Researcher: The target is an Hpt domain protein from Rubinisphaera, and the sequence may be one domain of a longer protein. Hpt domains relay phosphoryl groups in bacterial signalling. The binder is an antibody Fv, a heavy-chain and a light-chain variable domain, each numbered sequentially from its first residue.
Target sequence: MDAGKQEDIMSNQRPSNTAPVLDKEAALLRMGGDEEILAMLGEAFLEDVPQLMDDLQKAVSDDDAKQVHYNAHKVKGLAANFDARATCEVAAELEQTAKRGDTSQAARLADQLKFEVDQLQAAIRQDVIQHG
Starting design, heavy chain then light chain: VH: QVQLKESGPGLVAPSQSLSITCTVSGFSVSSRIVHWVRQPPGKGLEWLGIIIPDGTPFYDSALMSRLSISKDNSKSQVFLKMNSLQSTDTAMYYCASSLSSSSIRMAYWGQGTLVTVSA VL: DVLMTQTPLSLPVSLGDQASISCRSSQIYLYSEGLNYVEWYLQKPGQSPKLLIYKSSNRASGVPDRFSGSGSGTDFTLKISGVEAEDLGVYYCFQMRLYSSTFGGGTQLEIK

Predicted complex (target, then binder):
Amino acid sequence: MDAGKQEDIMSNQRPSNTAPVLDKEAALLRMGGDEEILAMLGEAFLEDVPQLMDDLQKAVSDDDAKQVHYNAHKVKGLAANFDARATCEVAAELEQTAKRGDTSQAARLADQLKFEVDQLQAAIRQDVIQHG
Amino acid sequence: QVQLKESGPGLVAPSQSLSITCTVSGFSVSSRIVHWVRQPPGKGLEWLGIIIPDGTPFYDSALMSRLSISKDNSKSQVFLKMNSLQSTDTAMYYCASSLSSSSIRMAYWGQGTLVTVSA
Amino acid sequence: DVLMTQTPLSLPVSLGDQASISCRSSQIYLYSEGLNYVEWYLQKPGQSPKLLIYKSSNRASGVPDRFSGSGSGTDFTLKISGVEAEDLGVYYCFQMRLYSSTFGGGTQLEIK
């Protein structure tokens, strides 16, 4: 791999820059077309994720790799229900590095995850919930 | 037409694991939600968890460290496993499913299988 | 923890009476307020539960018109107009939240 090509490689490998915040159509297909399941998943996300993100930020400032891993794992699981690729990718990277005990990038990844979660929350409110 | 039938071990010793199979006919488990519910003798219903069409399980938060729900679409079976059994896990165990359409409700129930946790 | 507080625990009636059962949730749907995923089930002795009402007020297929559900937010009610012998058993409310779903404690509907 040529290091001088990192920007081009990142652009080609950055589905978060070209992917929607969530993919409602894909999520509905996995749910058998059931909008009620998806709406309940949306409710659970909006109810739970603020505390998970608060706990994650605290774990990062405490350098607590086990709690970083735990909270990132939970966020990834909730976000996956909406095919939220960008959120899942950041959460997965934070989860995996914390699992190895490596918290050197945790603050950066947690900030990036906060941004993706904020976008995902807004999209869930607009596209998944309040249909009725 | 839709039928669910639970098959479990009957009697299990404390500290052992419980495994129950829900066999489904009349719909595809790949496209429906299946719930697990239990009822201790003489007591009320307790929701245990759910498996959604893509195979993702969700568990009651108080029990999630001991529960595992999975399925085999090709065999039309859904599985419940519970570890570290106590006498308070003695109950009738039910599986229940939604029907096609946009519903998550427990429209169809199996007849239940009694599991007794006793030395 | 979500609680569904169901009252009364025991409801003795005469045949033909109206019965009313209440259920209160400790949590509302914060974002899905138009989606009241509260259900009512009847369990007769020795039988599996049967769905009566879904989304707080919709009768399931085959459920007689004498059953009606109402409510929103935290307070939900099942009413039975003109109780018949086949209605006897234990009624449960249920709030579906996917991973924190909860039954109420049950109400025994029985003859005086």
What does the site look like?

Modeller: Mostly helical. Target residues Met31, Ile37, Met40, Leu41 and Leu46 offer greasy surface, while Glu36 and Glu43 bring negative charge and Arg30 positive charge. Loops add Asp34 at one edge and Ile129 to His131 at another. All of this, structures and rankings alike, comes from computation; no binding has been measured.

Researcher: Start with CDR-L1. What does light-chain Tyr37 to Pro do?

Modeller: This mutant is predicted to rank lower, so the starting design stays the incumbent. Tyr37 lies against target Glu36 and Met40. With proline the model settles on no reliable placement, so the new contacts can't be read. Proline's rigid backbone may not suit this loop.

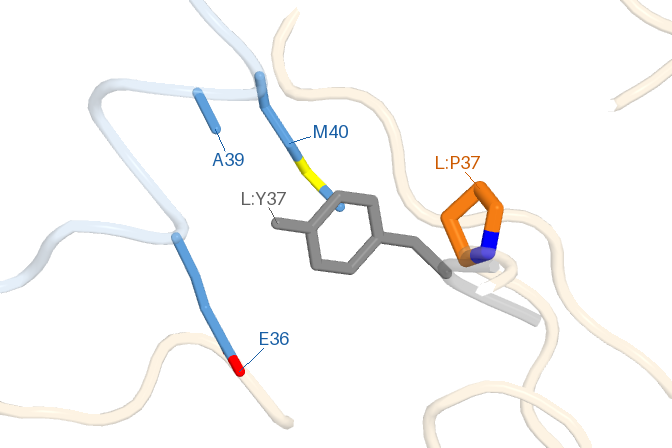
Light-chain Tyr37 to Pro laid onto the earlier pose, near target Glu36, Ala39 and Met40, with the old side chain gray, the new one orange and the target blue. Dashes in these pictures mark polar contacts in a single prediction; the text follows the consensus of the predictions, so the two can differ.

Researcher: In CDR-H2, take heavy-chain Ile52 to Trp.

Modeller: The predictions place it lower, and the incumbent stands. Ile52 rests on target Met31, and the tryptophan version has no dependable pose. The likeliest reason is size: a large ring system replaces a compact side chain.

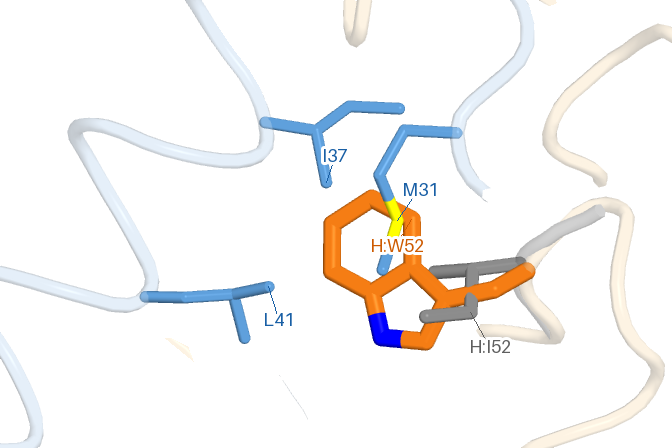
Heavy-chain Ile52 to Trp laid onto the earlier pose, with target Met31, Ile37 and Leu41.

Researcher: Same position, smaller ring: heavy-chain Ile52 to Tyr, together with light-chain Leu30 to Lys in CDR-L1.

Modeller: Far lower in the computed ranking; nothing is carried forward. Ile52 again gives up its place on Met31, and Leu30 starts with a backbone hydrogen bond to target Glu43. Neither new residue is placed with confidence. Tyrosine's bulk may be a problem, as tryptophan's seems to be, but the two changes can't be separated.

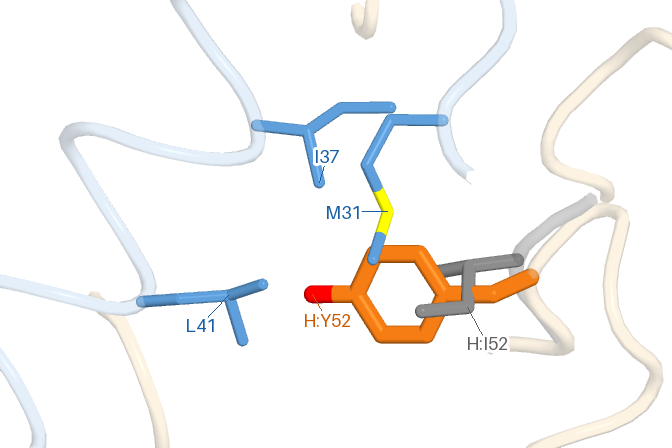
Heavy-chain Ile52 to Tyr laid onto the earlier pose, with target Met31, Ile37 and Leu41.

Researcher: Now heavy-chain Leu99 to Arg in CDR-H3, with light-chain Leu30 to Val.

Modeller: There is next to no difference in predicted rank, and the incumbent is kept. Heavy-chain position 99 has no lasting target contact before or after. Light-chain position 30 keeps its hydrogen bond to Glu43, presumably because the backbone makes it and valine leaves that intact.

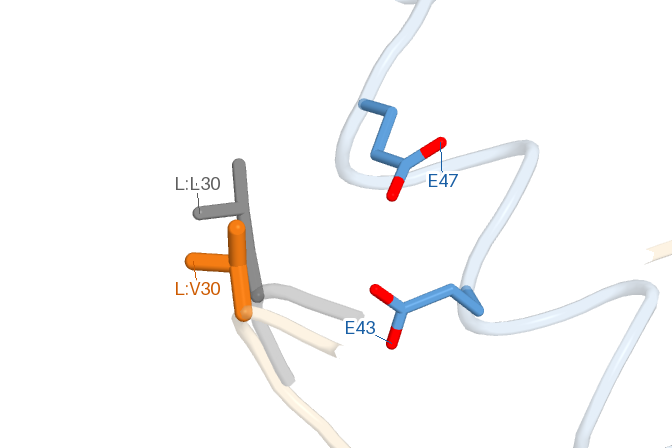
Light-chain Leu30 to Val, with target Glu43 and Glu47.

Researcher: Two light-chain changes next: Tyr31 to Ser in CDR-L1 and Leu98 to Arg in CDR-L3.

Modeller: The pair ranks lower by prediction, so neither is adopted. Tyr31 covers target Glu43 and Leu46 and has a backbone hydrogen bond to Glu43; Leu98 sits on Leu41. The mutant's pose is unreliable. Trading greasy surface for small or charged groups probably hurts, though the blame can't be divided.

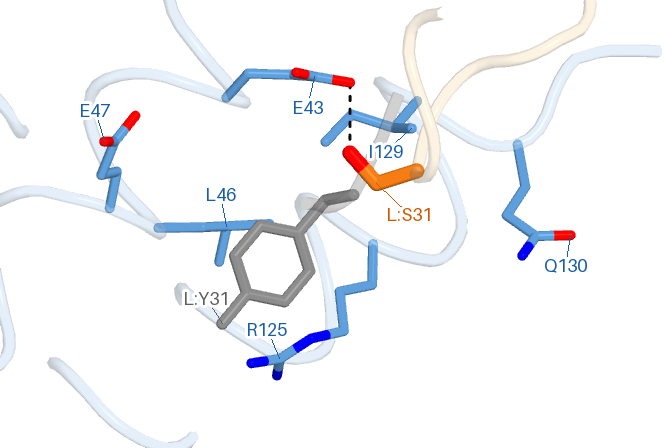
Light-chain Tyr31 to Ser, with target Glu43, Leu46, Glu47, Arg125, Ile129 and Gln130.

Researcher: And light-chain Tyr29 to Leu with Ser32 to Asp, both in CDR-L1?

Modeller: That mutant falls far lower in the predictions, leaving the incumbent in place. Tyr29 lies against Glu43. Ser32 hydrogen-bonds to Glu43 through both backbone and side chain, and touches Ile129. The new pose is not trustworthy, but an aspartate here would probably be repelled by Glu43. Leucine's share is unknown.

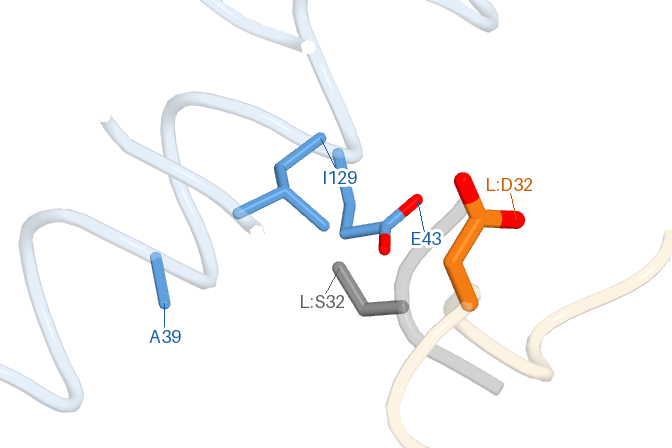
Light-chain Ser32 to Asp, with target Ala39, Glu43 and Ile129.

Researcher: Try heavy-chain Thr56 to Asp in CDR-H2 plus light-chain Tyr29 to Thr.

Modeller: It comes out lower in the modelled ranking, and the incumbent holds. Thr56 has no steady contact to lose, whereas Tyr29 has its contact with Glu43. No firm pose emerges for the mutant. Losing the aromatic ring at 29 is a plausible cause, but aspartate could contribute.

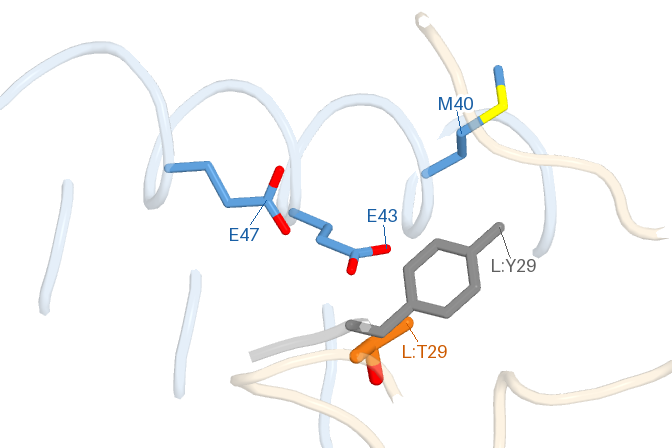
Light-chain Tyr29 to Thr, with target Met40, Glu43 and Glu47.

Researcher: What about light-chain Lys55 to His, in CDR-L2?

Modeller: Its predicted rank is essentially unchanged, so the lysine stays. Lys55 forms a salt bridge with target Glu36 and rests against it; histidine replaces that with a hydrogen bond. Either side chain apparently gives the acid a suitable polar partner.

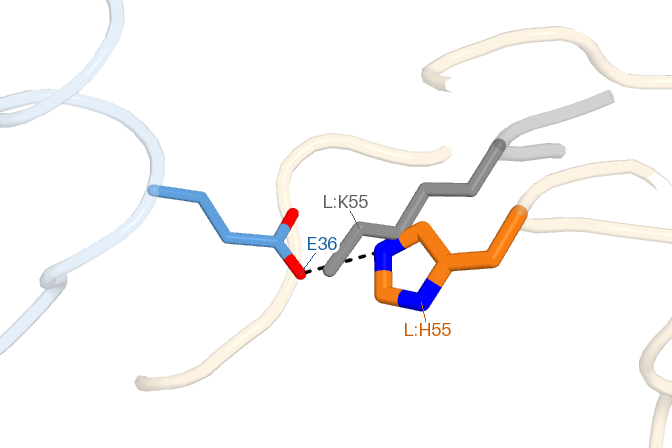
Light-chain Lys55 to His, with target Glu36.

Researcher: Next, heavy-chain Phe58 to Val in CDR-H2 and light-chain Ile28 to Tyr in CDR-L1.

Modeller: Together they rank lower in the predictions and are dropped. Phe58 covers target Leu41, while Ile28 has no steady contact. The mutant has no well-defined pose. Valine offers less surface to Leu41, which may matter, but the tyrosine isn't ruled out.

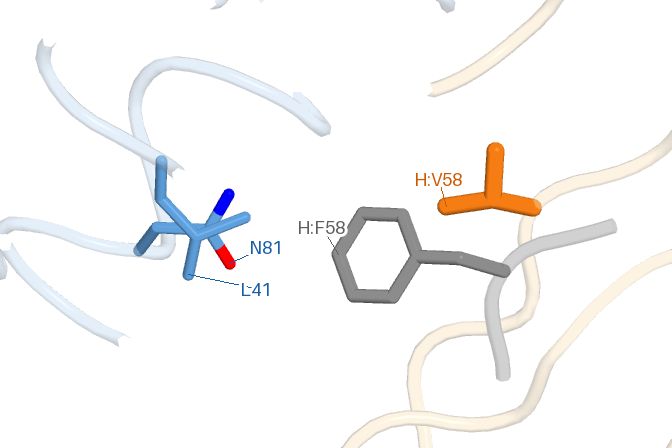
Heavy-chain Phe58 to Val, with target Leu41 and Asn81.

Researcher: Then light-chain Ile28 to Glu by itself.

Modeller: Virtually level with the incumbent in predicted rank, so it isn't carried forward. Position 28 makes no lasting contact with either residue. That fits a side chain lying off the interface, where even a charge matters little.

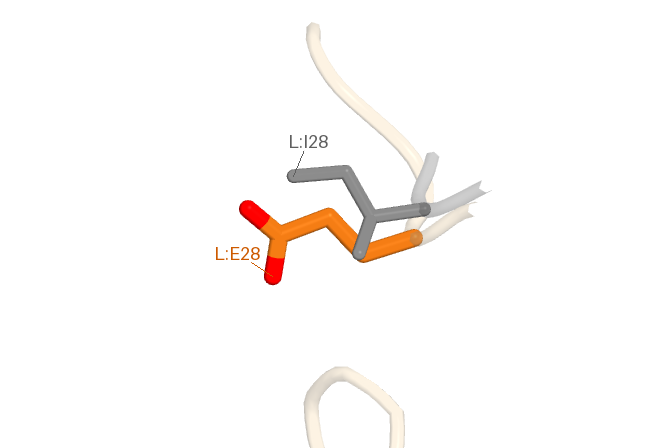
Light-chain Ile28 to Glu, with no target residue close enough to be drawn.

Researcher: Heavy-chain Ile104 to Thr in CDR-H3, with light-chain Tyr29 to Asn?

Modeller: Lower again by prediction; the starting design is still the incumbent. Ile104 covers Glu36, Ile37 and Met40 and has a backbone hydrogen bond to Glu36. Threonine keeps that bond and adds a side-chain one, but touches only Ile37 otherwise. Asn29 gains a hydrogen bond to Glu43 and still rests on it. Meanwhile light-chain Leu30 and Tyr31 lose their backbone bonds to Glu43, and heavy-chain Asp54 loses its packing against Arg30. The added polar bonds may not repay those losses.

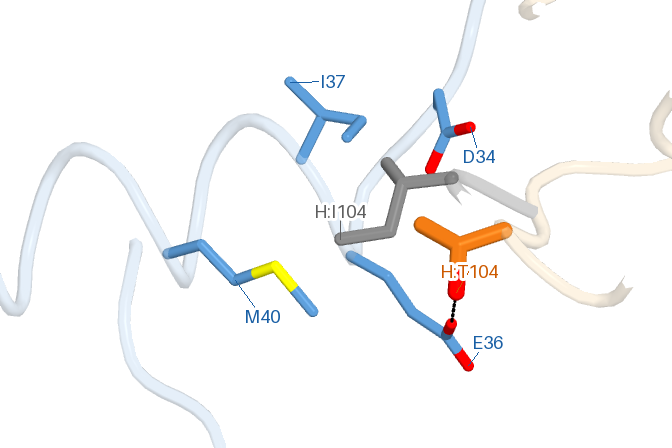
Heavy-chain Ile104 to Thr, with target Asp34, Glu36, Ile37 and Met40.

Researcher: Back to light-chain Tyr37, this time to Ala.

Modeller: This one ranks higher in the predictions and becomes the incumbent. Alanine gives up the contacts with Glu36 and Met40. Elsewhere, light-chain Tyr29 reaches Met40, and Ser32 packs against Glu43 and hydrogen-bonds through its side chain to the backbone of Gln130. Heavy-chain Ile104 lets go of Met40 and light-chain Tyr99 of Ala44. The smaller side chain may let neighbours settle better; proline also removes the ring, so ring loss alone can't explain its poor showing.

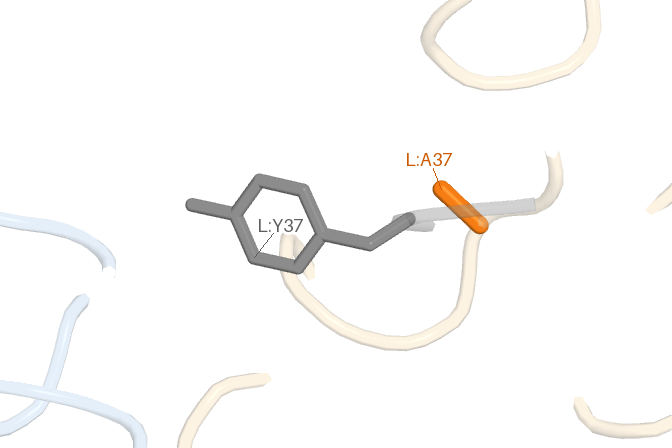
Light-chain Tyr37 to Ala, the old binder laid onto the new pose, with no target residue close enough to be drawn.

Researcher: On that Ala37 background, heavy-chain Asp54 to Gly and light-chain Leu35 to Lys.

Modeller: The predicted rank drops far lower, and the Ala37 design remains the incumbent. Asp54 holds target Arg30 with a salt bridge and a backbone-to-backbone hydrogen bond; glycine only grazes Arg30 and Met31. Leu35 fills in against Glu36, Ala39 and Met40, while lysine just reaches Glu43. The binder also moves on the target. Losing an acid opposite Arg30 and putting charge in a greasy spot both look unfavourable, in unknown proportion.

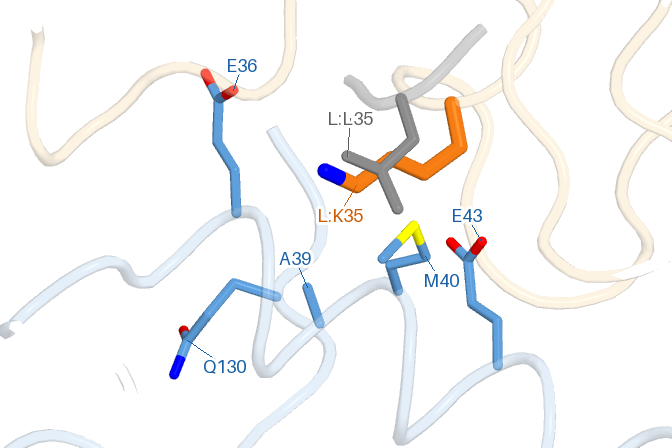
Light-chain Leu35 to Lys, with target Glu36, Ala39, Met40, Glu43 and Gln130.

Researcher: Two CDR-L1 changes on the incumbent: light-chain Tyr29 to Asn and Gly34 to Glu.

Modeller: The mutant is predicted to rank lower, so both are discarded. Asn29 hydrogen-bonds to Glu43 but loses Met40. Gly34 merely brushes Gln130 and Gly132, and glutamate has no steady contact. Light-chain Arg97 gains a salt bridge with Glu43, yet the backbone bonds to Glu43 from Leu30, Tyr31 and Ser32 all vanish. Asparagine probably can't replace the ring's greasy contact, though Glu34 may share the blame.

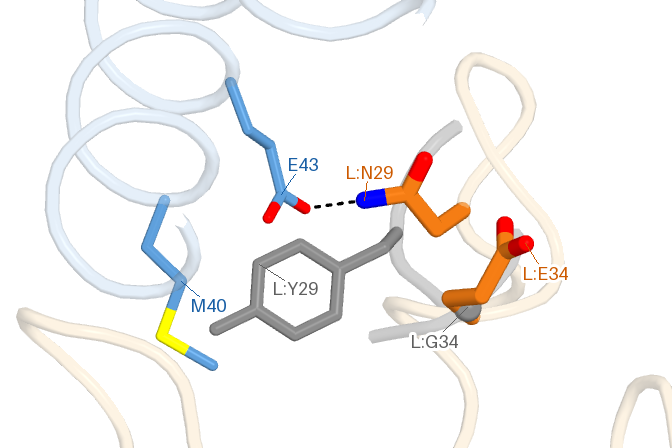
Light-chain Tyr29 to Asn and Gly34 to Glu, with target Met40 and Glu43.

Researcher: Now heavy-chain Thr56 to Glu with light-chain Tyr99 to Pro in CDR-L3.

Modeller: It ranks higher by prediction, and both changes join Ala37 in the new incumbent. The direct contacts explain little: Glu56 only skims target Asn81, and Tyr99 gives up a faint touch on Leu41. Elsewhere, heavy-chain Arg105 comes to rest on Ile37, while Ile52 leaves Met31. Neither change can be credited separately.

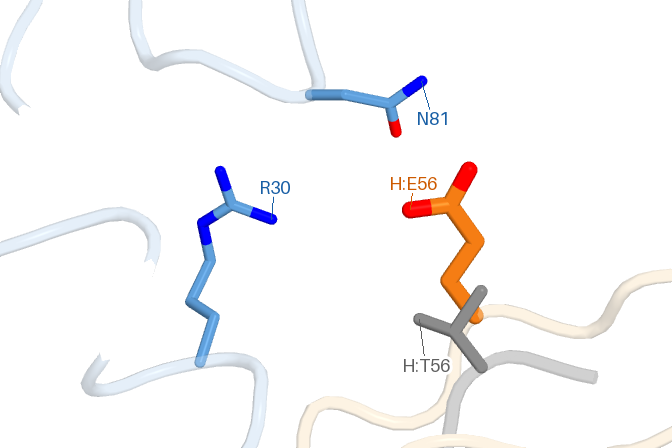
Heavy-chain Thr56 to Glu, with target Arg30 and Asn81.

Researcher: On this incumbent, heavy-chain Arg105 to Tyr in CDR-H3 with light-chain Tyr29 to Arg.

Modeller: Far lower in the predictions, so the incumbent is unchanged. Arg105 makes salt bridges with Asp34 and Glu36 and rests on Ile37; tyrosine keeps only a hydrogen bond to Glu36. Arg29 gains a salt bridge with Glu43 but loses Met40, and the backbone bonds to Glu43 from light-chain 30, 31 and 32 disappear. Removing a positive charge that faces two acids is a likely cost, but the change at 29 is tangled up in it.

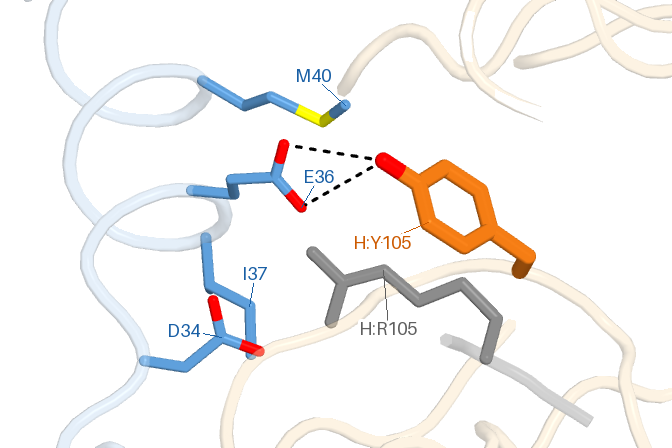
Heavy-chain Arg105 to Tyr, with target Asp34, Glu36, Ile37 and Met40.

Researcher: Which design ends up on top?

Modeller: The one with light-chain Tyr37 to Ala, heavy-chain Thr56 to Glu and light-chain Tyr99 to Pro. It is predicted to rank far higher than the start, with a confidently modelled interface.
Final design, heavy chain then light chain: VH: QVQLKESGPGLVAPSQSLSITCTVSGFSVSSRIVHWVRQPPGKGLEWLGIIIPDGEPFYDSALMSRLSISKDNSKSQVFLKMNSLQSTDTAMYYCASSLSSSSIRMAYWGQGTLVTVSA VL: DVLMTQTPLSLPVSLGDQASISCRSSQIYLYSEGLNAVEWYLQKPGQSPKLLIYKSSNRASGVPDRFSGSGSGTDFTLKISGVEAEDLGVYYCFQMRLPSSTFGGGTQLEIK

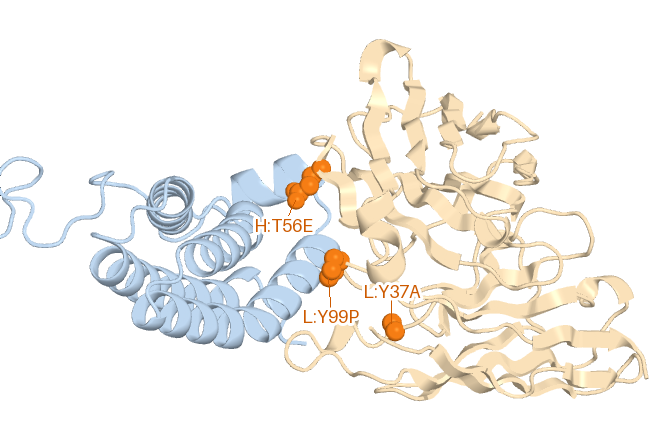
The whole final complex, target pale blue and binder pale orange, with the side chains that differ from the start as orange spheres.

Researcher: So what does this target want from a binder?

Modeller: The predictions favor greasy side chains over the helical patch: heavy-chain Ile33 and Phe58, and light-chain Leu35, Met96 and Leu98, around Ile37, Ala39, Met40 and Leu41. Ile33 and Met96 are never varied, and the evidence for the others comes from paired changes.

Around that patch, charges should be matched. Heavy-chain Asp54 suits Arg30, and heavy-chain Arg105 suits Asp34 and Glu36, again judging from pairs. At light-chain 55, lysine or histidine serves Glu36 about equally well.

Light-chain CDR-L1 should keep its hold on Glu43. Tyrosine looks best at 29: leucine, threonine, asparagine and arginine all rank lower there, though always beside a second change. Tyr31 and Ser32 also look worth keeping, and an acid at 32 is a poor bet so close to Glu43. Position 30 seems to tolerate valine, since its backbone makes the contact.

At light-chain 37, small alanine is favored over tyrosine, but proline is not. At heavy-chain 52, avoid large aromatics: tryptophan ranks lower alone, and tyrosine does so in a pair. Ile52's contact with Met31 seems dispensable, as the final design lacks it. Glu56 and Pro99 are best kept together until each is tested alone.